# Mutating a nanobody against small nuclear ribonucleoprotein E

The target is small nuclear ribonucleoprotein E from Eumalacostraca: MSYAGKPKVQKVMVQPINLIFRYLQSRARVQVWLYENQNLRIEGHIIGFDEYMNVMLDQAEEVHMKKGTRKTVGRILLKGDNITLIQNSNPEIDVSGGL

The starting design is a nanobody: QVQLQESGGGLVQAGGSLRLSCAASAAGSRLSFHGWYRQAPGKERAAAAAAAFGGGQGAADSVKGRFTISRDNAKNTVYLQMNSLKPEDTAVYYCAALDLEDPDGEYWGQGTQVTVSS

Predicted starting complex, target first:
């Protein structure tokens, strides 16, 4: 059941802190899905986080999904309780295999 | 201005242990994120372990289960406990910290050398 031939993205997913560390370590550009706003995603590089999964992003952009526009916002803090999902901006480059 | 000072590096035999310290100056800021980075000869600086304040921590696969971060808030000091050390752990170790309430609040120490002999 865990692999039914198509990827599934759950709206409520808990990202383990080890995955967040791997994004920080790899300097991956991530896309962050927001719980309370399905039309806005934030992209950036993770440079730090805390125990509540609050995440500091650098070189961040607002990605407005309906309009297809981007707005540079620099360094921002995302509150962990508003984060649904964190993923690599290029999901075909997945470095978490075997872990 | 926050300043970070590493200490506790040195020469140790393989299989041994070291505890690195990262003392922060008293600048009135609370640091929320702490990371230990290392740079081995001929390699780029890379994250070895990081901890969320009061929460869990991540570690690179090569040190997982051997390196642990802890903190003493009274001393404003973060530690890296390194156990079962291997020659591959030889590097300059750097402490970094963030003040998540200040976009310019990124701080680094000067580095401390750790050398693990066979």
């Amino acid at each position: 059941m865990s692999y039914a031939g198509k990827p599934k993205v759950q709206k409520v997913m808990v990202q383990p802190i080890n995955l967040i560390f791997r994004y920080l370590q790899s300097r991956a550009r991530v896309q962050v899905w927001l719980y309370e706003n399905q039309n806005l995603r934030i992209e950036g590089h993770i440079i730090g986080f805390d125990e509540y999964m609050n995440v500091m992003l650098d070189q961040a952009e607002e990605v407005h999904m309906k309009k297809g526009t981007r707005k540079t916002v620099g360094r921002i803090l995302l509150k962990g309780d508003n984060i649904t999902l964190i993923q690599n901006s290029n999901p075909e480059i997945d470095v978490s295999g075997g872990l | 201005q926050v300043q970070l000072q590493e200490s506790g590096g040195g020469l140790v035999q393989a299989g041994g242990s070291l505890r690195l310290s990262c003392a922060a100056s008293a600048a009135g800021s609370r640091l929320s994120f702490h990371g230990w980075y290392r740079q081995a000869p001929g390699k780029e600086r890379a994250a070895a372990a990081a901890a969320a304040f009061g929460g869990g921590q991540g570690a690179a696969d090569s040190v997982k289960g051997r390196f642990t971060i802890s903190r003493d808030n009274a001393k404003n000091t973060v530690y890296l406990q390194m156990n079962s050390l291997k020659p591959e752990d030889t590097a300059v170790y750097y402490c970094a910290a963030l003040d998540l309430e200040d976009p310019d609040g990124e701080y680094w120490g000067q580095g401390t050398q750790v050398t693990v002999s066979s």

Every structure here is predicted, and every binding outcome is computed from those structures rather than measured. Numbering runs sequentially along each chain, without an antibody scheme.

The nanobody lies across a helix and neighbouring strands. Its Ala47, Ala50, Ala60 and Tyr37 cover target Phe21, Leu24 and Gln25 on the helix. Its Phe33, Ala52, Leu98 and Leu100 rest on the strands, around target Phe49. Two salt bridges join binder Asp61 to target Arg22 and binder Glu106 to target Arg75. This is the first working design, and all mutations are in the binder.

## 1. Leu100→Phe, Pro103→Val

In CDR3, Leu100 packs against target Phe49, Asp50 and Met56, while Pro103 makes a backbone hydrogen bond to target Arg75. The predicted annotation for the pair is strongly affinity-enhancing, and it becomes the working design.

Phe100 additionally reaches target Gly48, Asn54 and Leu77. Val103 keeps the hydrogen bond and packs against target Met56 and Arg75. Fuller coverage of this largely nonpolar surface probably helps, though neither mutation is isolated.

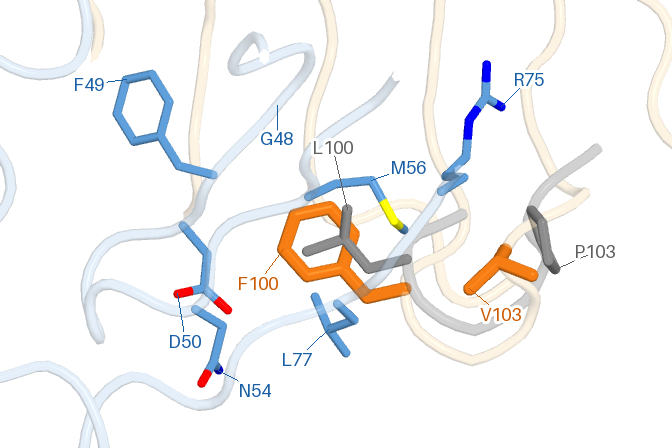
Leu100→Phe and Pro103→Val near target Phe49, Met56, Arg75 and Leu77, with old side chains gray, new ones orange and target residues blue. Dashes in these pictures mark polar contacts in a single prediction; only those that persist from model to model count as bonds in the text.

## 2. Ala50→Asn, Gly58→Glu

Both CDR2 residues only graze target Phe21. The predicted outcome is no real change in binding, so the working design stays.

Both replacements pack against Phe21 and hydrogen-bond to target Gln25, Glu58 through a backbone bond. Binder Phe33 also reaches Phe21, but Val103 loses its bond to target Arg75. Gains and losses may cancel.

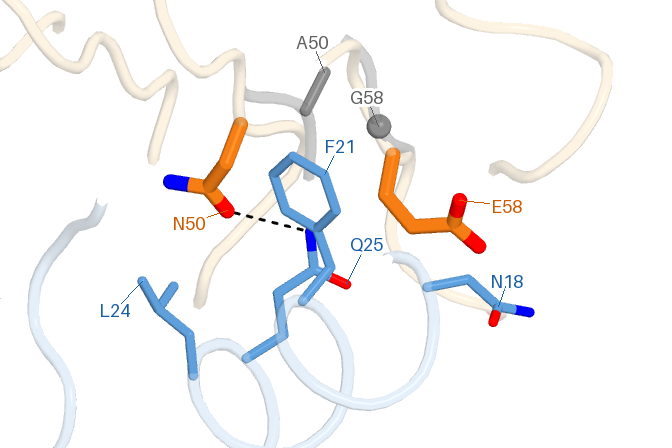
Ala50→Asn and Gly58→Glu near target Phe21 and Gln25.

## 3. Gly56→Ile, Glu106→Ala

Gly56 has no consistent target contact, and Glu106 pairs with target Arg75. Carrying these mutations, the nanobody is predicted to be a much weaker binder.

The model cannot place it reliably. Alanine cannot form the salt bridge, and isoleucine may strain a glycine-rich turn.

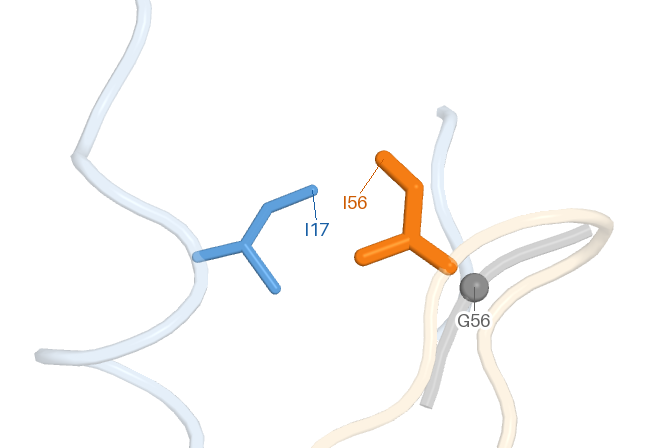
Gly56→Ile near target Ile17.

## 4. Leu98→Thr, Phe100→Leu, Val103→Ala

Leu98 touches target Ile47, Phe100 covers the Phe49–Met56 patch, and Val103 meets target Met56 and Arg75. This sequence is expected to bind far more loosely.

No dependable pose emerges. The starting design accommodated Leu100, so shrinking all three side chains together probably removes too much packing.

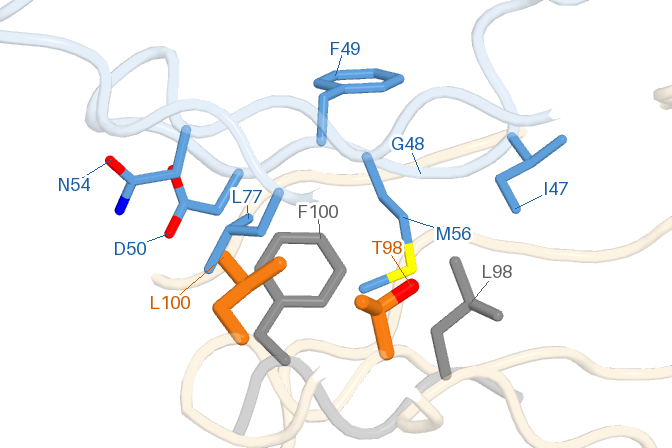
Phe100→Leu and Leu98→Thr near target Ile47, Phe49 and Met56.

## 5. Phe33→Leu, Gly55→Ala

Phe33 in CDR1 rests on target Leu24, Gly48 and Phe49, while Gly55 brushes target Glu51. The mutations render the binder much less potent in the prediction.

Its placement becomes uncertain. Leucine may fill the space between helix and strand less well than a ring, or the loop may need glycine's flexibility.

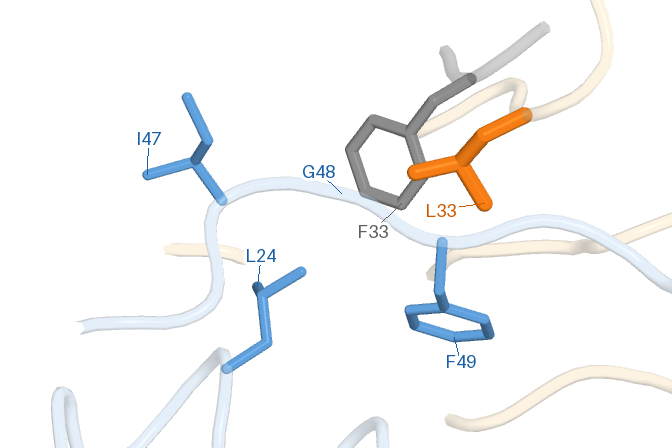
Phe33→Leu near target Leu24, Gly48 and Phe49.

## 6. Gly54→Asn, Gly58→Tyr, Glu101→Leu

Gly54 skims target Glu51, Gly58 skims target Phe21, and Glu101 makes no lasting contact. Relative to the working design, this candidate is predicted to bind worse.

Tyr58 gains packing against target Ile17, Phe21 and Phe49, while the other two positions change little. The contacts do not explain the loss.

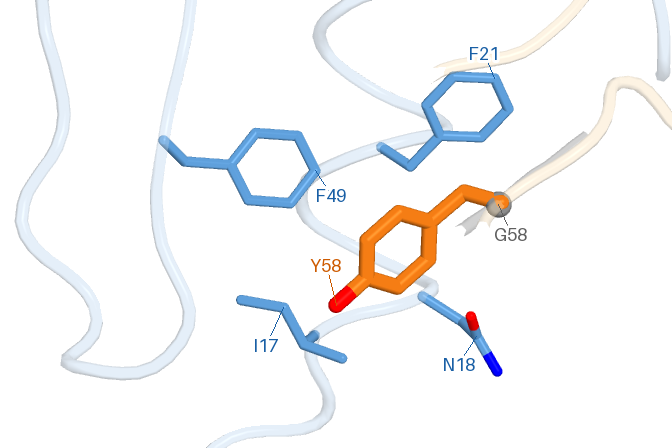
Gly58→Tyr near target Ile17, Phe21 and Phe49.

## 7. Phe53→Tyr, Phe100→Ile

Phe53 lightly touches target Glu51, whereas Phe100 spreads across the strands. The computed annotation is strongly affinity-reducing.

The binding geometry is unresolved. Position 100 is the likelier cause, since branched isoleucine cannot reproduce a broad, flat ring.

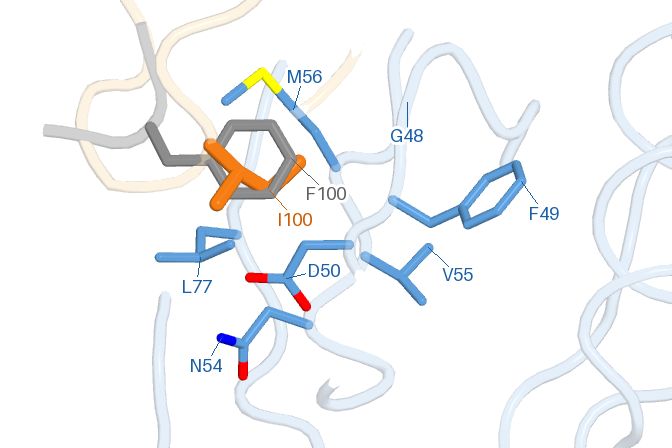
Phe100→Ile near target Phe49, Met56 and Leu77.

## 8. Gly54→Arg, Ala59→Trp

Gly54 and Ala59 make marginal contact with target Glu51 and Phe21, respectively. The modelled outcome is a large loss of binding.

Arg54 only brushes target Asp50 and Glu51, forming no salt bridge, and Trp59 still just grazes Phe21. Binder Phe53 gains packing on Asp50. These contacts leave the loss unexplained, though the added bulk may disturb CDR2.

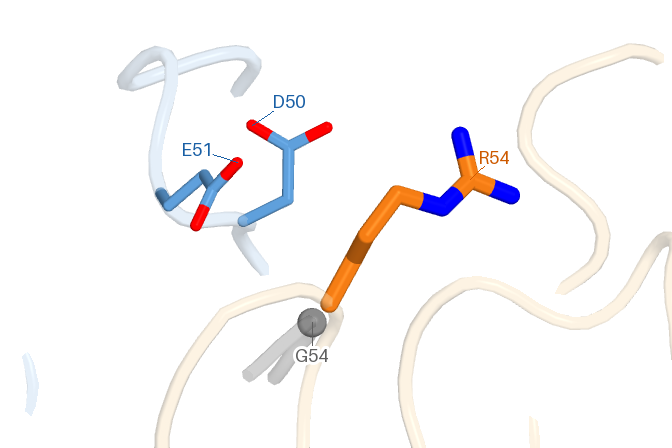
Gly54→Arg near target Asp50 and Glu51.

## 9. Gly58→Met, Leu98→Val, Glu106→Thr

Gly58 borders target Phe21, Leu98 packs against target Ile47, and Glu106 pairs with target Arg75. With these mutations, the nanobody is expected to be a far weaker binder.

It finds no convincing position. A shorter side chain at 98 and the missing charge at 106 are both plausible causes.

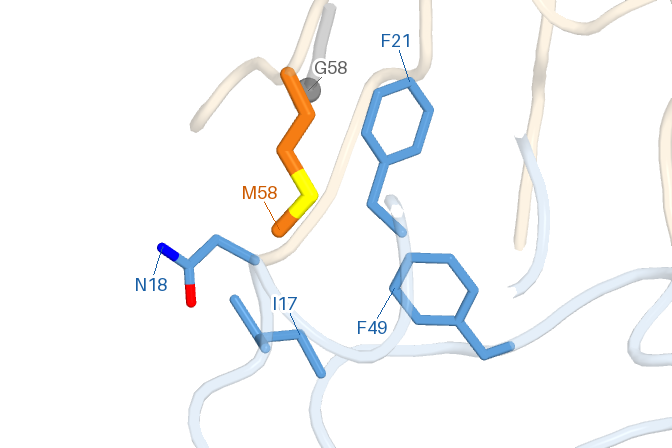
Gly58→Met near target Ile17, Phe21 and Phe49.

## 10. Leu98→Phe, Val103→Trp

Leu98 sits against target Ile47, and Val103 against target Met56 and Arg75. The sequence containing both mutations is predicted to bind much more loosely.

The model settles on no trustworthy complex. Large rings may overcrowd sites that suit compact aliphatic side chains.

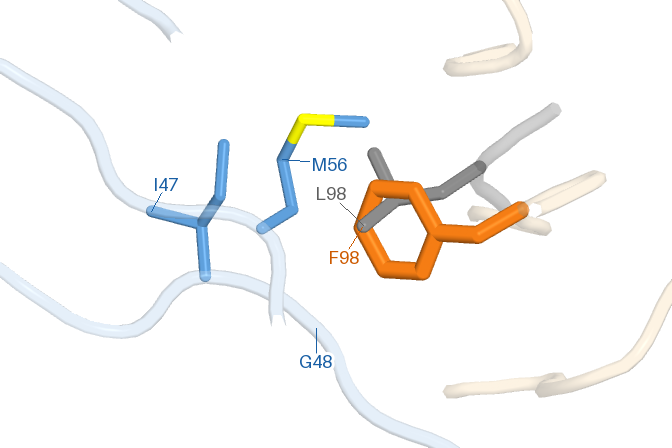
Leu98→Phe near target Ile47, Gly48 and Met56.

## 11. Leu98→Arg, Phe100→His

These residues cover the strands from target Ile47 across to Leu77. The mutations render the modelled binder far less potent.

Its orientation is unreliable. Burying charged or polar groups on this hydrophobic surface is probably costly.

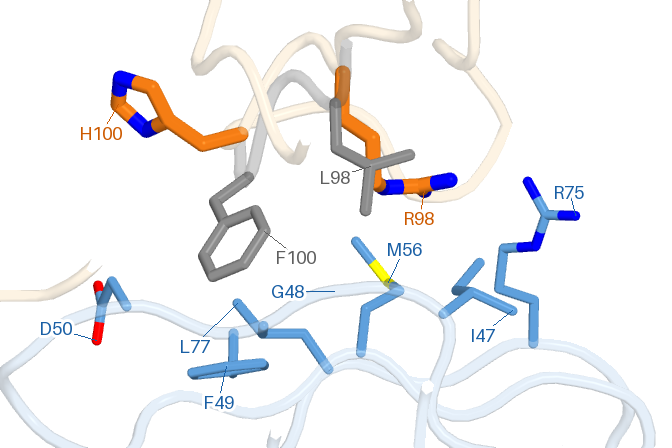
Phe100→His and Leu98→Arg, overlaid on the working design's pose, near target Ile47, Phe49 and Met56.

## 12. Ala59→Trp, Glu101→Ile

Ala59 grazes target Phe21, and Glu101 has no regular partner. Relative to the working design, predicted binding is far worse.

Neither replacement adds contact, so the interface offers no explanation. Trp59, shared with candidate 8, is a suspect, but both candidates mutating Glu101 also fare poorly.

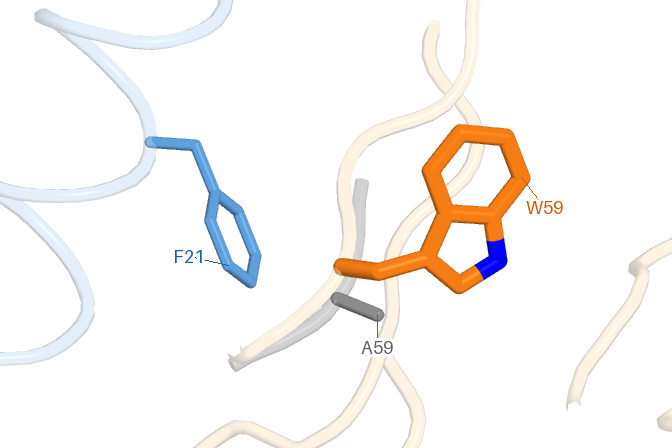
Ala59→Trp near target Phe21.

## 13. Arg30→Ser, Glu106→Arg

Arg30 has no steady hold on the target, while Glu106 forms the salt bridge to target Arg75. The predicted annotation is affinity-reducing.

Ser30 remains uninvolved. Arg106 packs against target Ile47 and Arg75, but puts two positive charges together. Repulsion replacing attraction probably outweighs the packing.

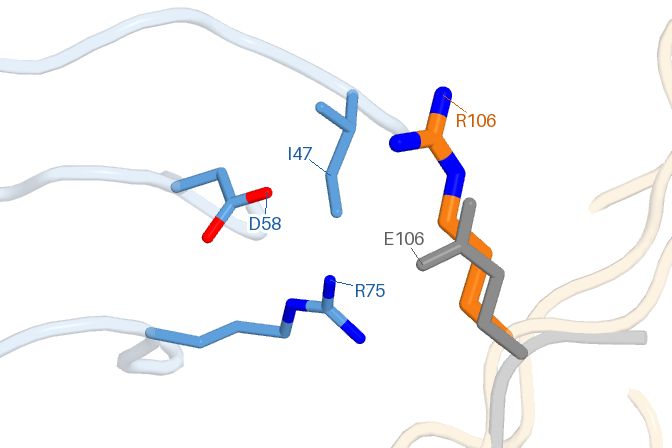
Glu106→Arg near target Ile47, Asp58 and Arg75.

## 14. Ala52→Leu, Gly58→Phe

In the working design, Ala52 has no persistent contact and Gly58 hardly reaches target Phe21. The predicted outcome is a gain in binding, and this becomes the working design.

Leu52 packs against target Phe49, Asp50 and Glu51, and Phe58 against target Ile17, Phe21 and Phe49. Binder Gly54 gains a backbone hydrogen bond to Glu51, and Ala60 packs on target Gln25. Added hydrophobic coverage probably helps. However, Tyr58 made similar contacts in candidate 6, so the ring alone cannot be credited.

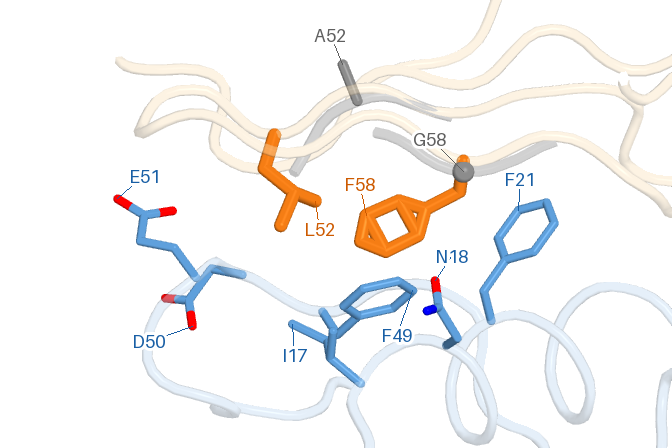
Ala52→Leu and Gly58→Phe near target Ile17, Phe21, Phe49 and Glu51.

## 15. Phe33→Leu, Gly55→His, Leu98→Gln

Phe33 contacts target Leu24, Gly48 and Phe49, Gly55 brushes target Glu51, and Leu98 meets target Ile47. Carrying these mutations, the nanobody is expected to bind much more weakly.

No reliable arrangement appears. Losing a ring and adding a polar amide probably undermines central packing, although, as in candidate 5, Gly55 changes too.

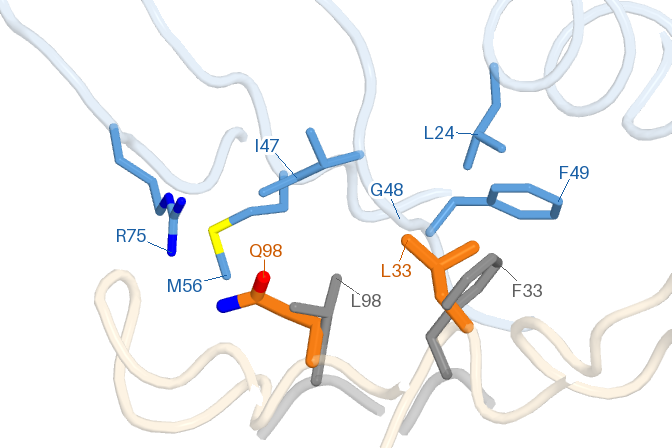
Phe33→Leu and Leu98→Gln, overlaid on the working design's pose, near target Leu24, Ile47 and Phe49.

## 16. Phe33→Tyr, Phe53→Arg, Gly54→Asp

Phe33 spans target Leu24, Gly48 and Phe49. Phe53 skims target Glu51, to which Gly54 makes a backbone hydrogen bond. This sequence is predicted to bind more tightly and is carried forward.

Tyr33 preserves the ring's contacts, and Arg53 only skims Glu51. Asp54 trades the hydrogen bond for packing against Glu51, despite their like charges. The contacts do not account for the gain.

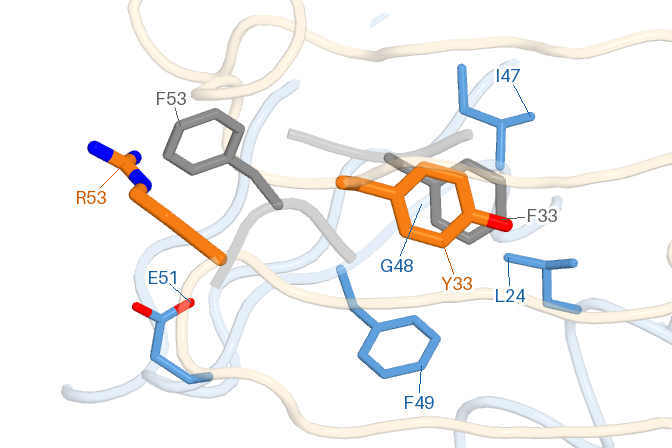
Phe33→Tyr and Phe53→Arg near target Leu24, Phe49 and Glu51.

## What the target wants

Candidate 16 is the best overall, with a confidently modelled interface and far better predicted binding than the start: QVQLQESGGGLVQAGGSLRLSCAASAAGSRLSYHGWYRQAPGKERAAAAAALRDGGQFAADSVKGRFTISRDNAKNTVYLQMNSLKPEDTAVYYCAALDFEDVDGEYWGQGTQVTVSS

It combines the mutations of candidates 1, 14 and 16. Its framework also reaches target Arg27, through a Glu44 salt bridge and an Arg45 backbone hydrogen bond.

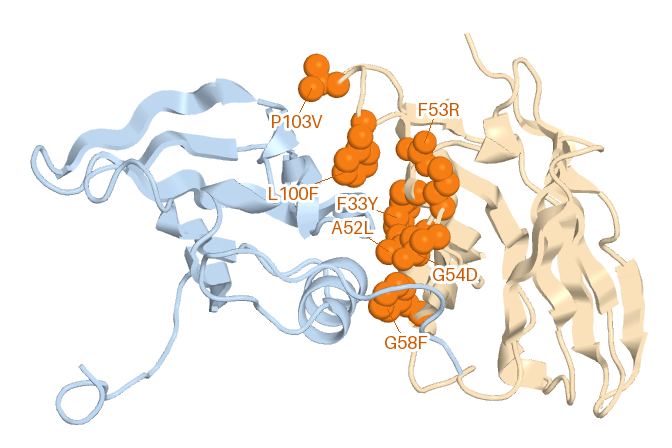
The final complex, with the target pale blue, the binder pale orange and side chains that differ from the start as orange spheres.

The predictions favor hydrophobic coverage around target Phe49, extending to Phe21 on one side and Met56 on the other. In the binder, that means phenylalanine or tyrosine at 33, phenylalanine at 100, leucine at 98, valine at 103, and Leu52 together with Phe58. They also favor an acidic side chain at 106, facing target Arg75.

They disfavor candidates that shrink or add polarity to the packing at 98 and 100, lose the ring at 33, crowd 98 and 103, or put tryptophan at 59. Gly55, Gly56 and Glu101 seem safer left alone. Because every candidate combines mutations, each single-position preference remains an inference.